# Minibinder variants against a HicB family protein

The target was a HicB family protein from Brachyspira.

Target sequence: MNGKVYAYVSDIVKSKSGYNILFYDFPGCVSAGKTLEETIKNGKMALQMHIEGMIEDKEKIPKPSSLEKIIKEDKDIKPEIRILIELEKLLPIKKH

Starting binder sequence: MPRRYIPTPSYRAYRRFFREMMERIPLEFLRAALEQLERYPPEKRSIPAQITEELLEEIIARKA

The two are predicted to dock like this:
Amino acid sequence: MNGKVYAYVSDIVKSKSGYNILFYDFPGCVSAGKTLEETIKNGKMALQMHIEGMIEDKEKIPKPSSLEKIIKEDKDIKPEIRILIELEKLLPIKKH
Amino acid sequence: MPRRYIPTPSYRAYRRFFREMMERIPLEFLRAALEQLERYPPEKRSIPAQITEELLEEIIARKA
């Protein structure tokens, strides 16, 4: 059984209309919501869509970057909140 | 700048999803996201990242 659960750091920034979210390990993977809860939900959906596209193209899914690495290397996003977003289903991805 | 991708039905669905979400995101955040993406070497940009890069550029230009 090769189903692995991965958790990736998300950066959440407050805006006038709510919150915005992006993922350091998946450049361009962004979403938003009116509330923090909605933003996290939409972010999980966006992350799932992004990863599914990578899998369809047989691309390697990056290992989660540590929070320390992200803090040191990402100077463009000044998140008010960082939350680990767990991918609910990386259902069996078997490549031999 | 390397590679373009060949559009497929799944990429169209992916593109529509992200376009709808990005329309609700403030310009300043979209610019920061694009700057983050552009720091990745071109060979490390997945096809989904290339699609969102195109969307970011398009939407930023329209909102600017």

All structures and effects on binding described here were computed predictions, with nothing measured in a lab.

Mutant 1. Changing S to R at position 10, in the binder's first helix, ranked better than the start. Serine had formed a hydrogen bond with target E56, whereas arginine lay against that glutamate and made a salt bridge. A positive charge probably suited this acidic stretch of helix, though a second salt bridge also appeared, between binder R24 and target E38. This mutant became the working design.

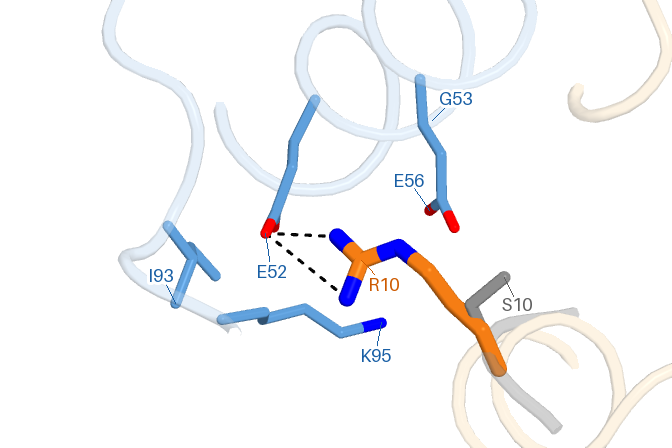
S to R at position 10, with the old side chain in gray, the new one in orange, and target residues including E52, G53 and E56 in blue. Throughout, dashed lines are the polar contacts of just the one model drawn; the description keeps to bonds found in a majority of the models.

Mutant 2. Y to R at position 14, one turn along the same helix, ranked worse than the working design. Tyrosine had rested against target M49 and H50 and hydrogen-bonded to the histidine. Arginine kept M49 but traded H50 for contact with G53 and salt bridges to E56 and D57. The new charge pairs apparently could not replace a ring that offered both a broad surface and a hydrogen bond, so tyrosine stayed.

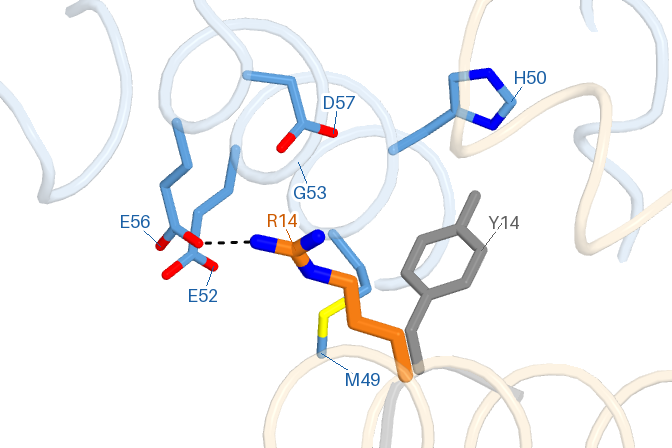
Y to R at position 14, near target M49, H50, G53, E56 and D57.

Mutant 3. With F to V at position 29, in the second helix, the design ranked worse. Phenylalanine had covered V13, N20, I21, L22 and V30 on the target's strands. Valine instead met target S17 and G18, with a backbone hydrogen bond to N20, and the binder shifted on the target. This suggested that the large ring helped hold the binder in place, and it was retained.

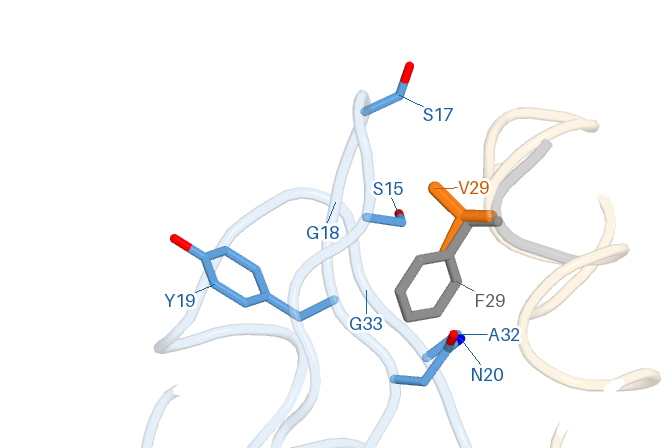
F to V at position 29, with the old binder overlaid on the new pose, near target S17, G18 and N20.

Mutant 4. I to N at position 25, in the loop between the first two helices, ranked worse and was dropped. Isoleucine had stretched along V30, S31 and A32 of a target strand, and asparagine exchanged these for target N20. A polar amide was probably a poor substitute for a hydrocarbon side chain that could cover the strand's surface.

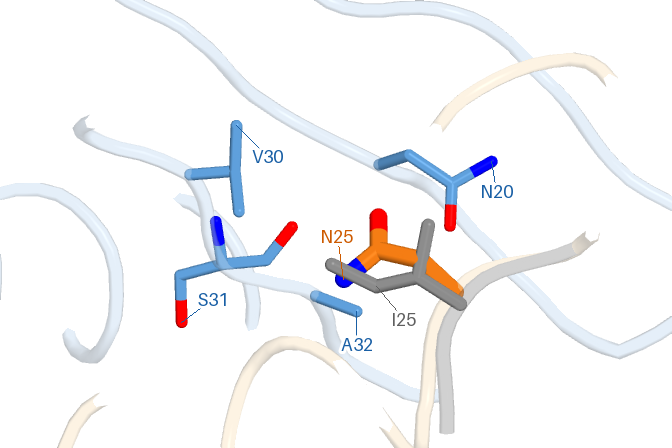
I to N at position 25, beside target N20, V30, S31 and A32.

Mutant 5. At the same site, I to V at position 25 also ranked worse. Valine is hydrophobic and branched like isoleucine but has one carbon fewer, and it held on to target S31 while losing V30 and A32. Together with the asparagine result, this implied that the position needed reach as well as hydrophobic character. Isoleucine remained.

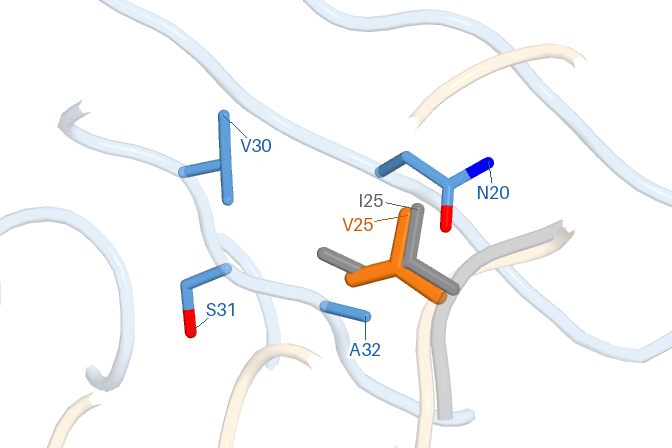
I to V at position 25, with target N20, V30, S31 and A32.

Mutant 6. The mutation F to D at position 18, in the first helix, ranked worse and was set aside. Phenylalanine had sat against target C29 and A46, while aspartate only grazed V30. The short, charged side chain likely gave up the ring's contacts without supplying a useful interaction in return, and a carboxylate is costly to shield from water when it has no partner.

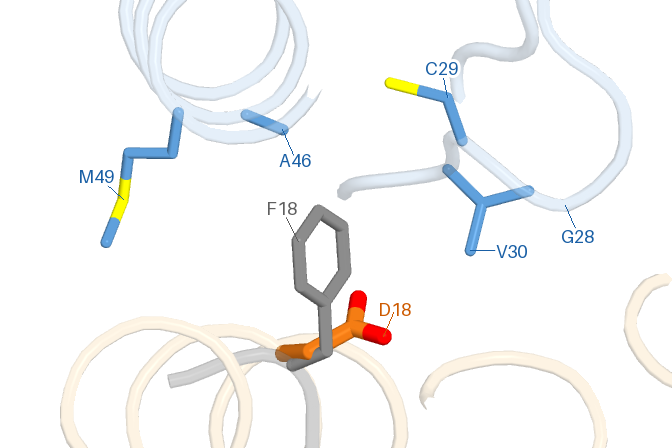
F to D at position 18, near target C29, V30 and A46.

Mutant 7. E to N at position 35, in the second helix, left the ranking about the same. Glutamate had placed a negative charge near target D76, and neutral asparagine hardly met that residue. Removing a repulsion might have been expected to help, but it may have been weak, or offset by the loss of the salt bridge between binder R24 and target E38. The working design kept glutamate.

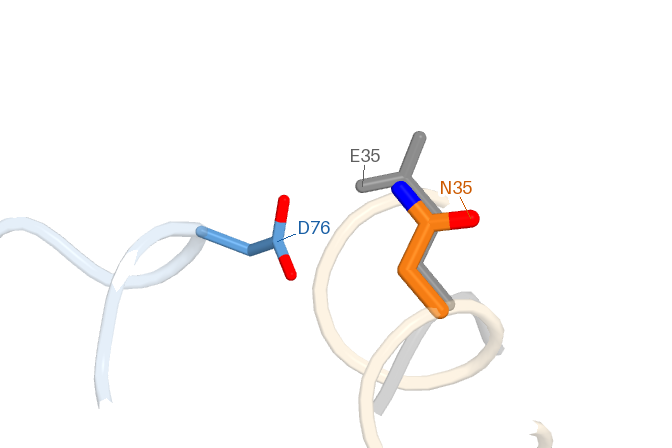
E to N at position 35, next to target D76.

Mutant 8. F to Q at position 18 ranked better. Glutamine gave up the ring's contacts with target C29 and A46 and formed a hydrogen bond to the backbone of V30. Longer than aspartate, neutral and able to donate hydrogen bonds, it plausibly satisfied a backbone group that neither earlier residue could. Elsewhere, binder I25 gained contact with target N20, and binder Y11 bonded to the backbone of target G53, although that bond had also appeared with aspartate. Q18 joined R10 in the working design.

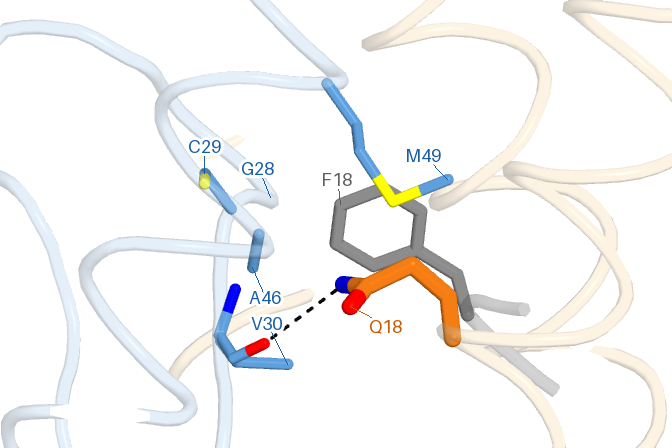
F to Q at position 18, near target C29, V30 and A46.

Mutant 9. After Q to R at position 36, in the second helix, the design ranked about level with the working design. Glutamine had been leaning on target L22, whereas arginine met Y24 and formed a salt bridge with D74. Binder L37 meanwhile lost contact with target G28. The gains and losses seemed to cancel, and the mutation was not kept.

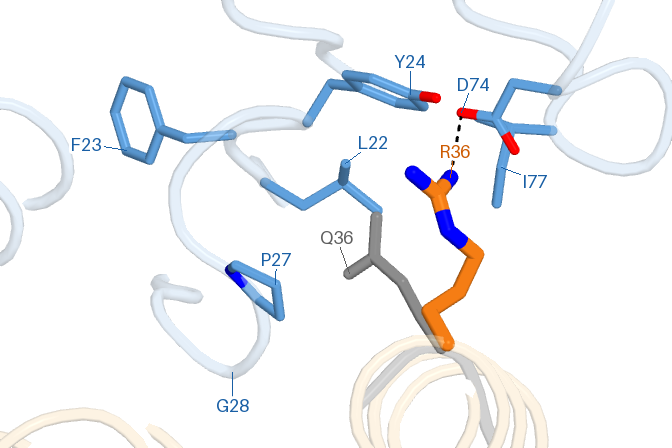
Q to R at position 36, among target L22, Y24 and D74.

Mutant 10. A to Q at position 33, also in the second helix, ranked worse. Alanine had only brushed target L22 and V30, and glutamine made fuller contact with both. However, binder F29 lost target I21, and binder Q36 lost target L22. The larger side chain may have crowded its neighbors out of their preferred positions, so alanine stayed.

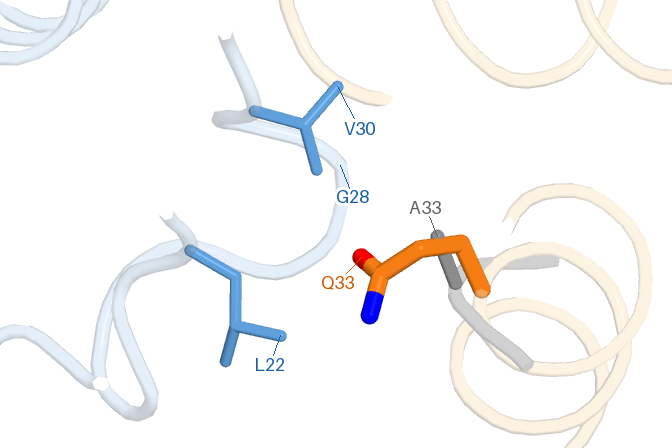
A to Q at position 33, facing target L22, G28 and V30.

Mutant 11. Changing A to K at position 13, in the first helix, made little difference to the ranking. Alanine had scarcely reached target M49, while the longer lysine lay against it, and binder L37 slipped off target G28. Lysine gained no salt bridge, and its extra contact perhaps added little at a methionine already covered by binder Y14 and F17. It was not carried forward.

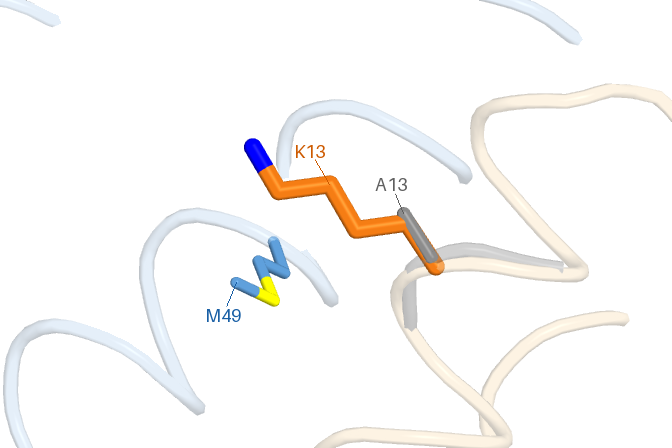
A to K at position 13, beside target M49.

Mutant 12. Y to T at position 14 ranked far worse. Threonine still touched target M49 but lost both the contact and the hydrogen bond with H50, and binder R10 lost a salt bridge to target E52. Both replacements for this tyrosine had given up H50, pointing to that interaction as important. Threonine may have suffered more because, unlike arginine, it brought no salt bridges in compensation. Tyrosine was retained.

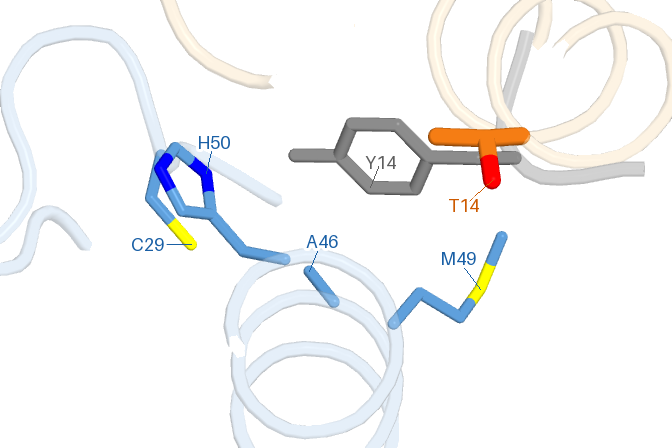
Y to T at position 14, near target A46, M49 and H50.

Mutant 13. The design carrying A to T at position 33 ranked worse and was discarded. Threonine pressed against target G28 and V30, where alanine had only skimmed L22 and V30. Just as with glutamine, binder F29 lost target I21 and binder Q36 lost target L22. The same losses from two differently shaped side chains suggested that there was little spare room here.

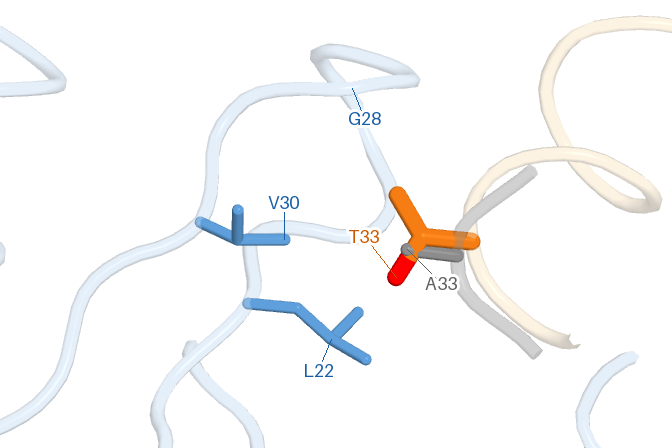
A to T at position 33, facing target L22, G28 and V30.

Mutant 14. A to L at position 32, in the second helix, ranked about the same. Leucine turned alanine's marginal contact with target I77 into a fuller one, while binder Q36 moved from target L22 to P27. Pairing hydrophobic side chains often helps, and the contacts did not show why it made no difference here. Alanine remained in the working design.

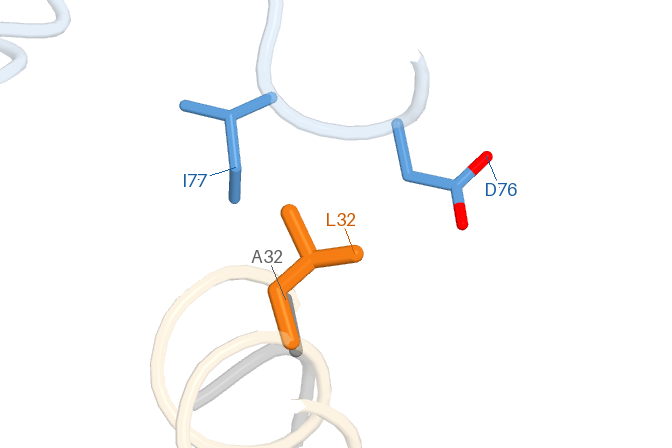
A to L at position 32, next to target D76 and I77.

Mutant 15. With Y to H at position 11, in the first helix, the design ranked better. Histidine preserved tyrosine's contact and hydrogen bond with target D57 but let go of G53. Nearby, binder T8 gained a hydrogen bond to target E56, and both T8 and R10 settled against that glutamate. The smaller ring may have let this end of the binder fit the target helix more closely. H11 entered the working design.

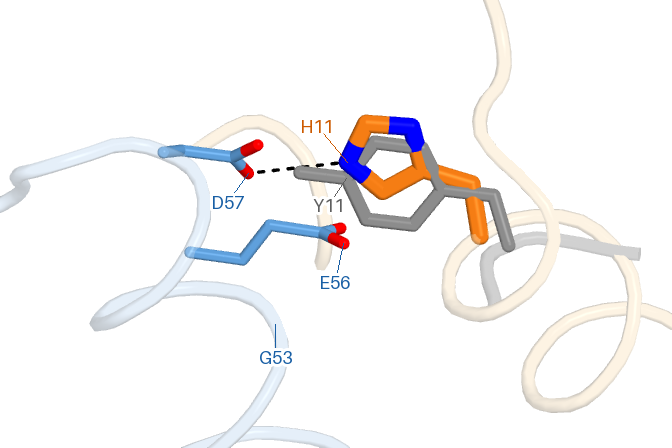
Y to H at position 11, alongside target G53, E56 and D57.

Mutant 16. R to H at position 39, in the second helix, left the ranking essentially unchanged. Arginine had made a salt bridge with target D76, which the shorter, mostly neutral histidine hardly reached, and binder R10 gained contact with target G53. The bridge to this target loop probably contributed little, as is common for charge pairs exposed to water. The working design kept arginine.

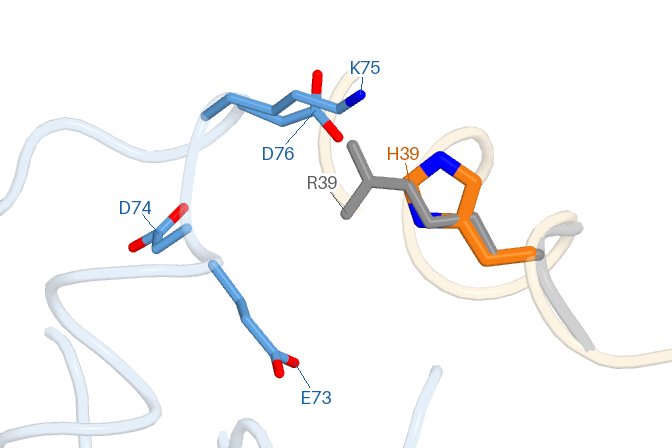
R to H at position 39, near target E73, D74, K75 and D76.

Mutant 17. Q to F at position 36 ranked on a par with the working design and was not adopted. The ring exchanged glutamine's contact with target L22 for Y24 and P27. Polar, charged and aromatic side chains had all fared alike here, suggesting a tolerant position with several roughly equivalent ways to meet the target.

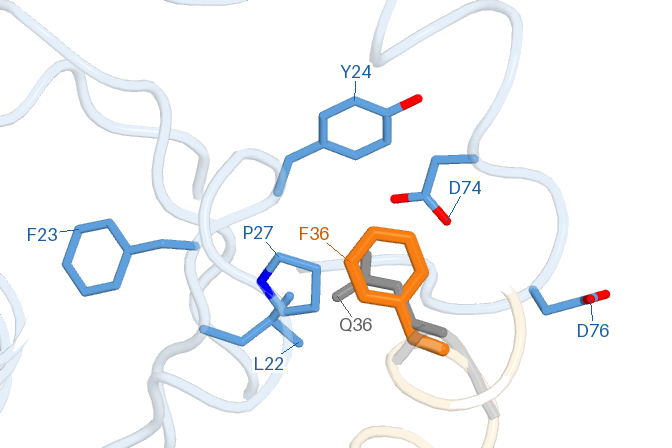
Q to F at position 36, among target L22, Y24 and P27.

The best design overall was mutant 15, which combined S to R at position 10, F to Q at position 18 and Y to H at position 11. It ranked far better than the start, and its interface was predicted with confidence.

Final binder sequence: MPRRYIPTPRHRAYRRFQREMMERIPLEFLRAALEQLERYPPEKRSIPAQITEELLEEIIARKA

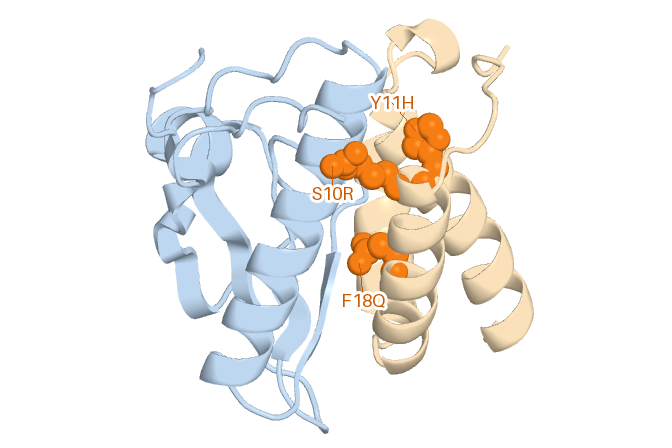
The whole final complex, with the target in pale blue, the binder in pale orange and the side chains that differ from the start as orange spheres.

Along the target helix running through M49 to D57, the predictions favored a combination of charge and aromatic rings. Arginine at binder position 10 paired with target E56, and a compact, hydrogen-bonding histidine at position 11 met target D57. Position 14 did best with tyrosine, which covered target M49 and H50 and bonded to the latter. Binder F17 and P48 also lay against this helix, but their importance was not tested.

On the target's strands, the predictions favored large hydrophobic side chains at binder positions 25 and 29: isoleucine along target V30 to A32, and phenylalanine across the patch around target L22. They also favored a neutral glutamine at binder position 18, long enough to bond to the backbone of target V30, and a small alanine at position 33. Binder positions 13, 32, 35, 36 and 39 were indifferent to the substitutions tried, even when salt bridges were made or broken.

For better predicted binding, the changes to avoid were shortening the side chains at binder positions 25 and 29, adding bulk at 33, placing a short acid at 18 and, above all, giving up the tyrosine at 14.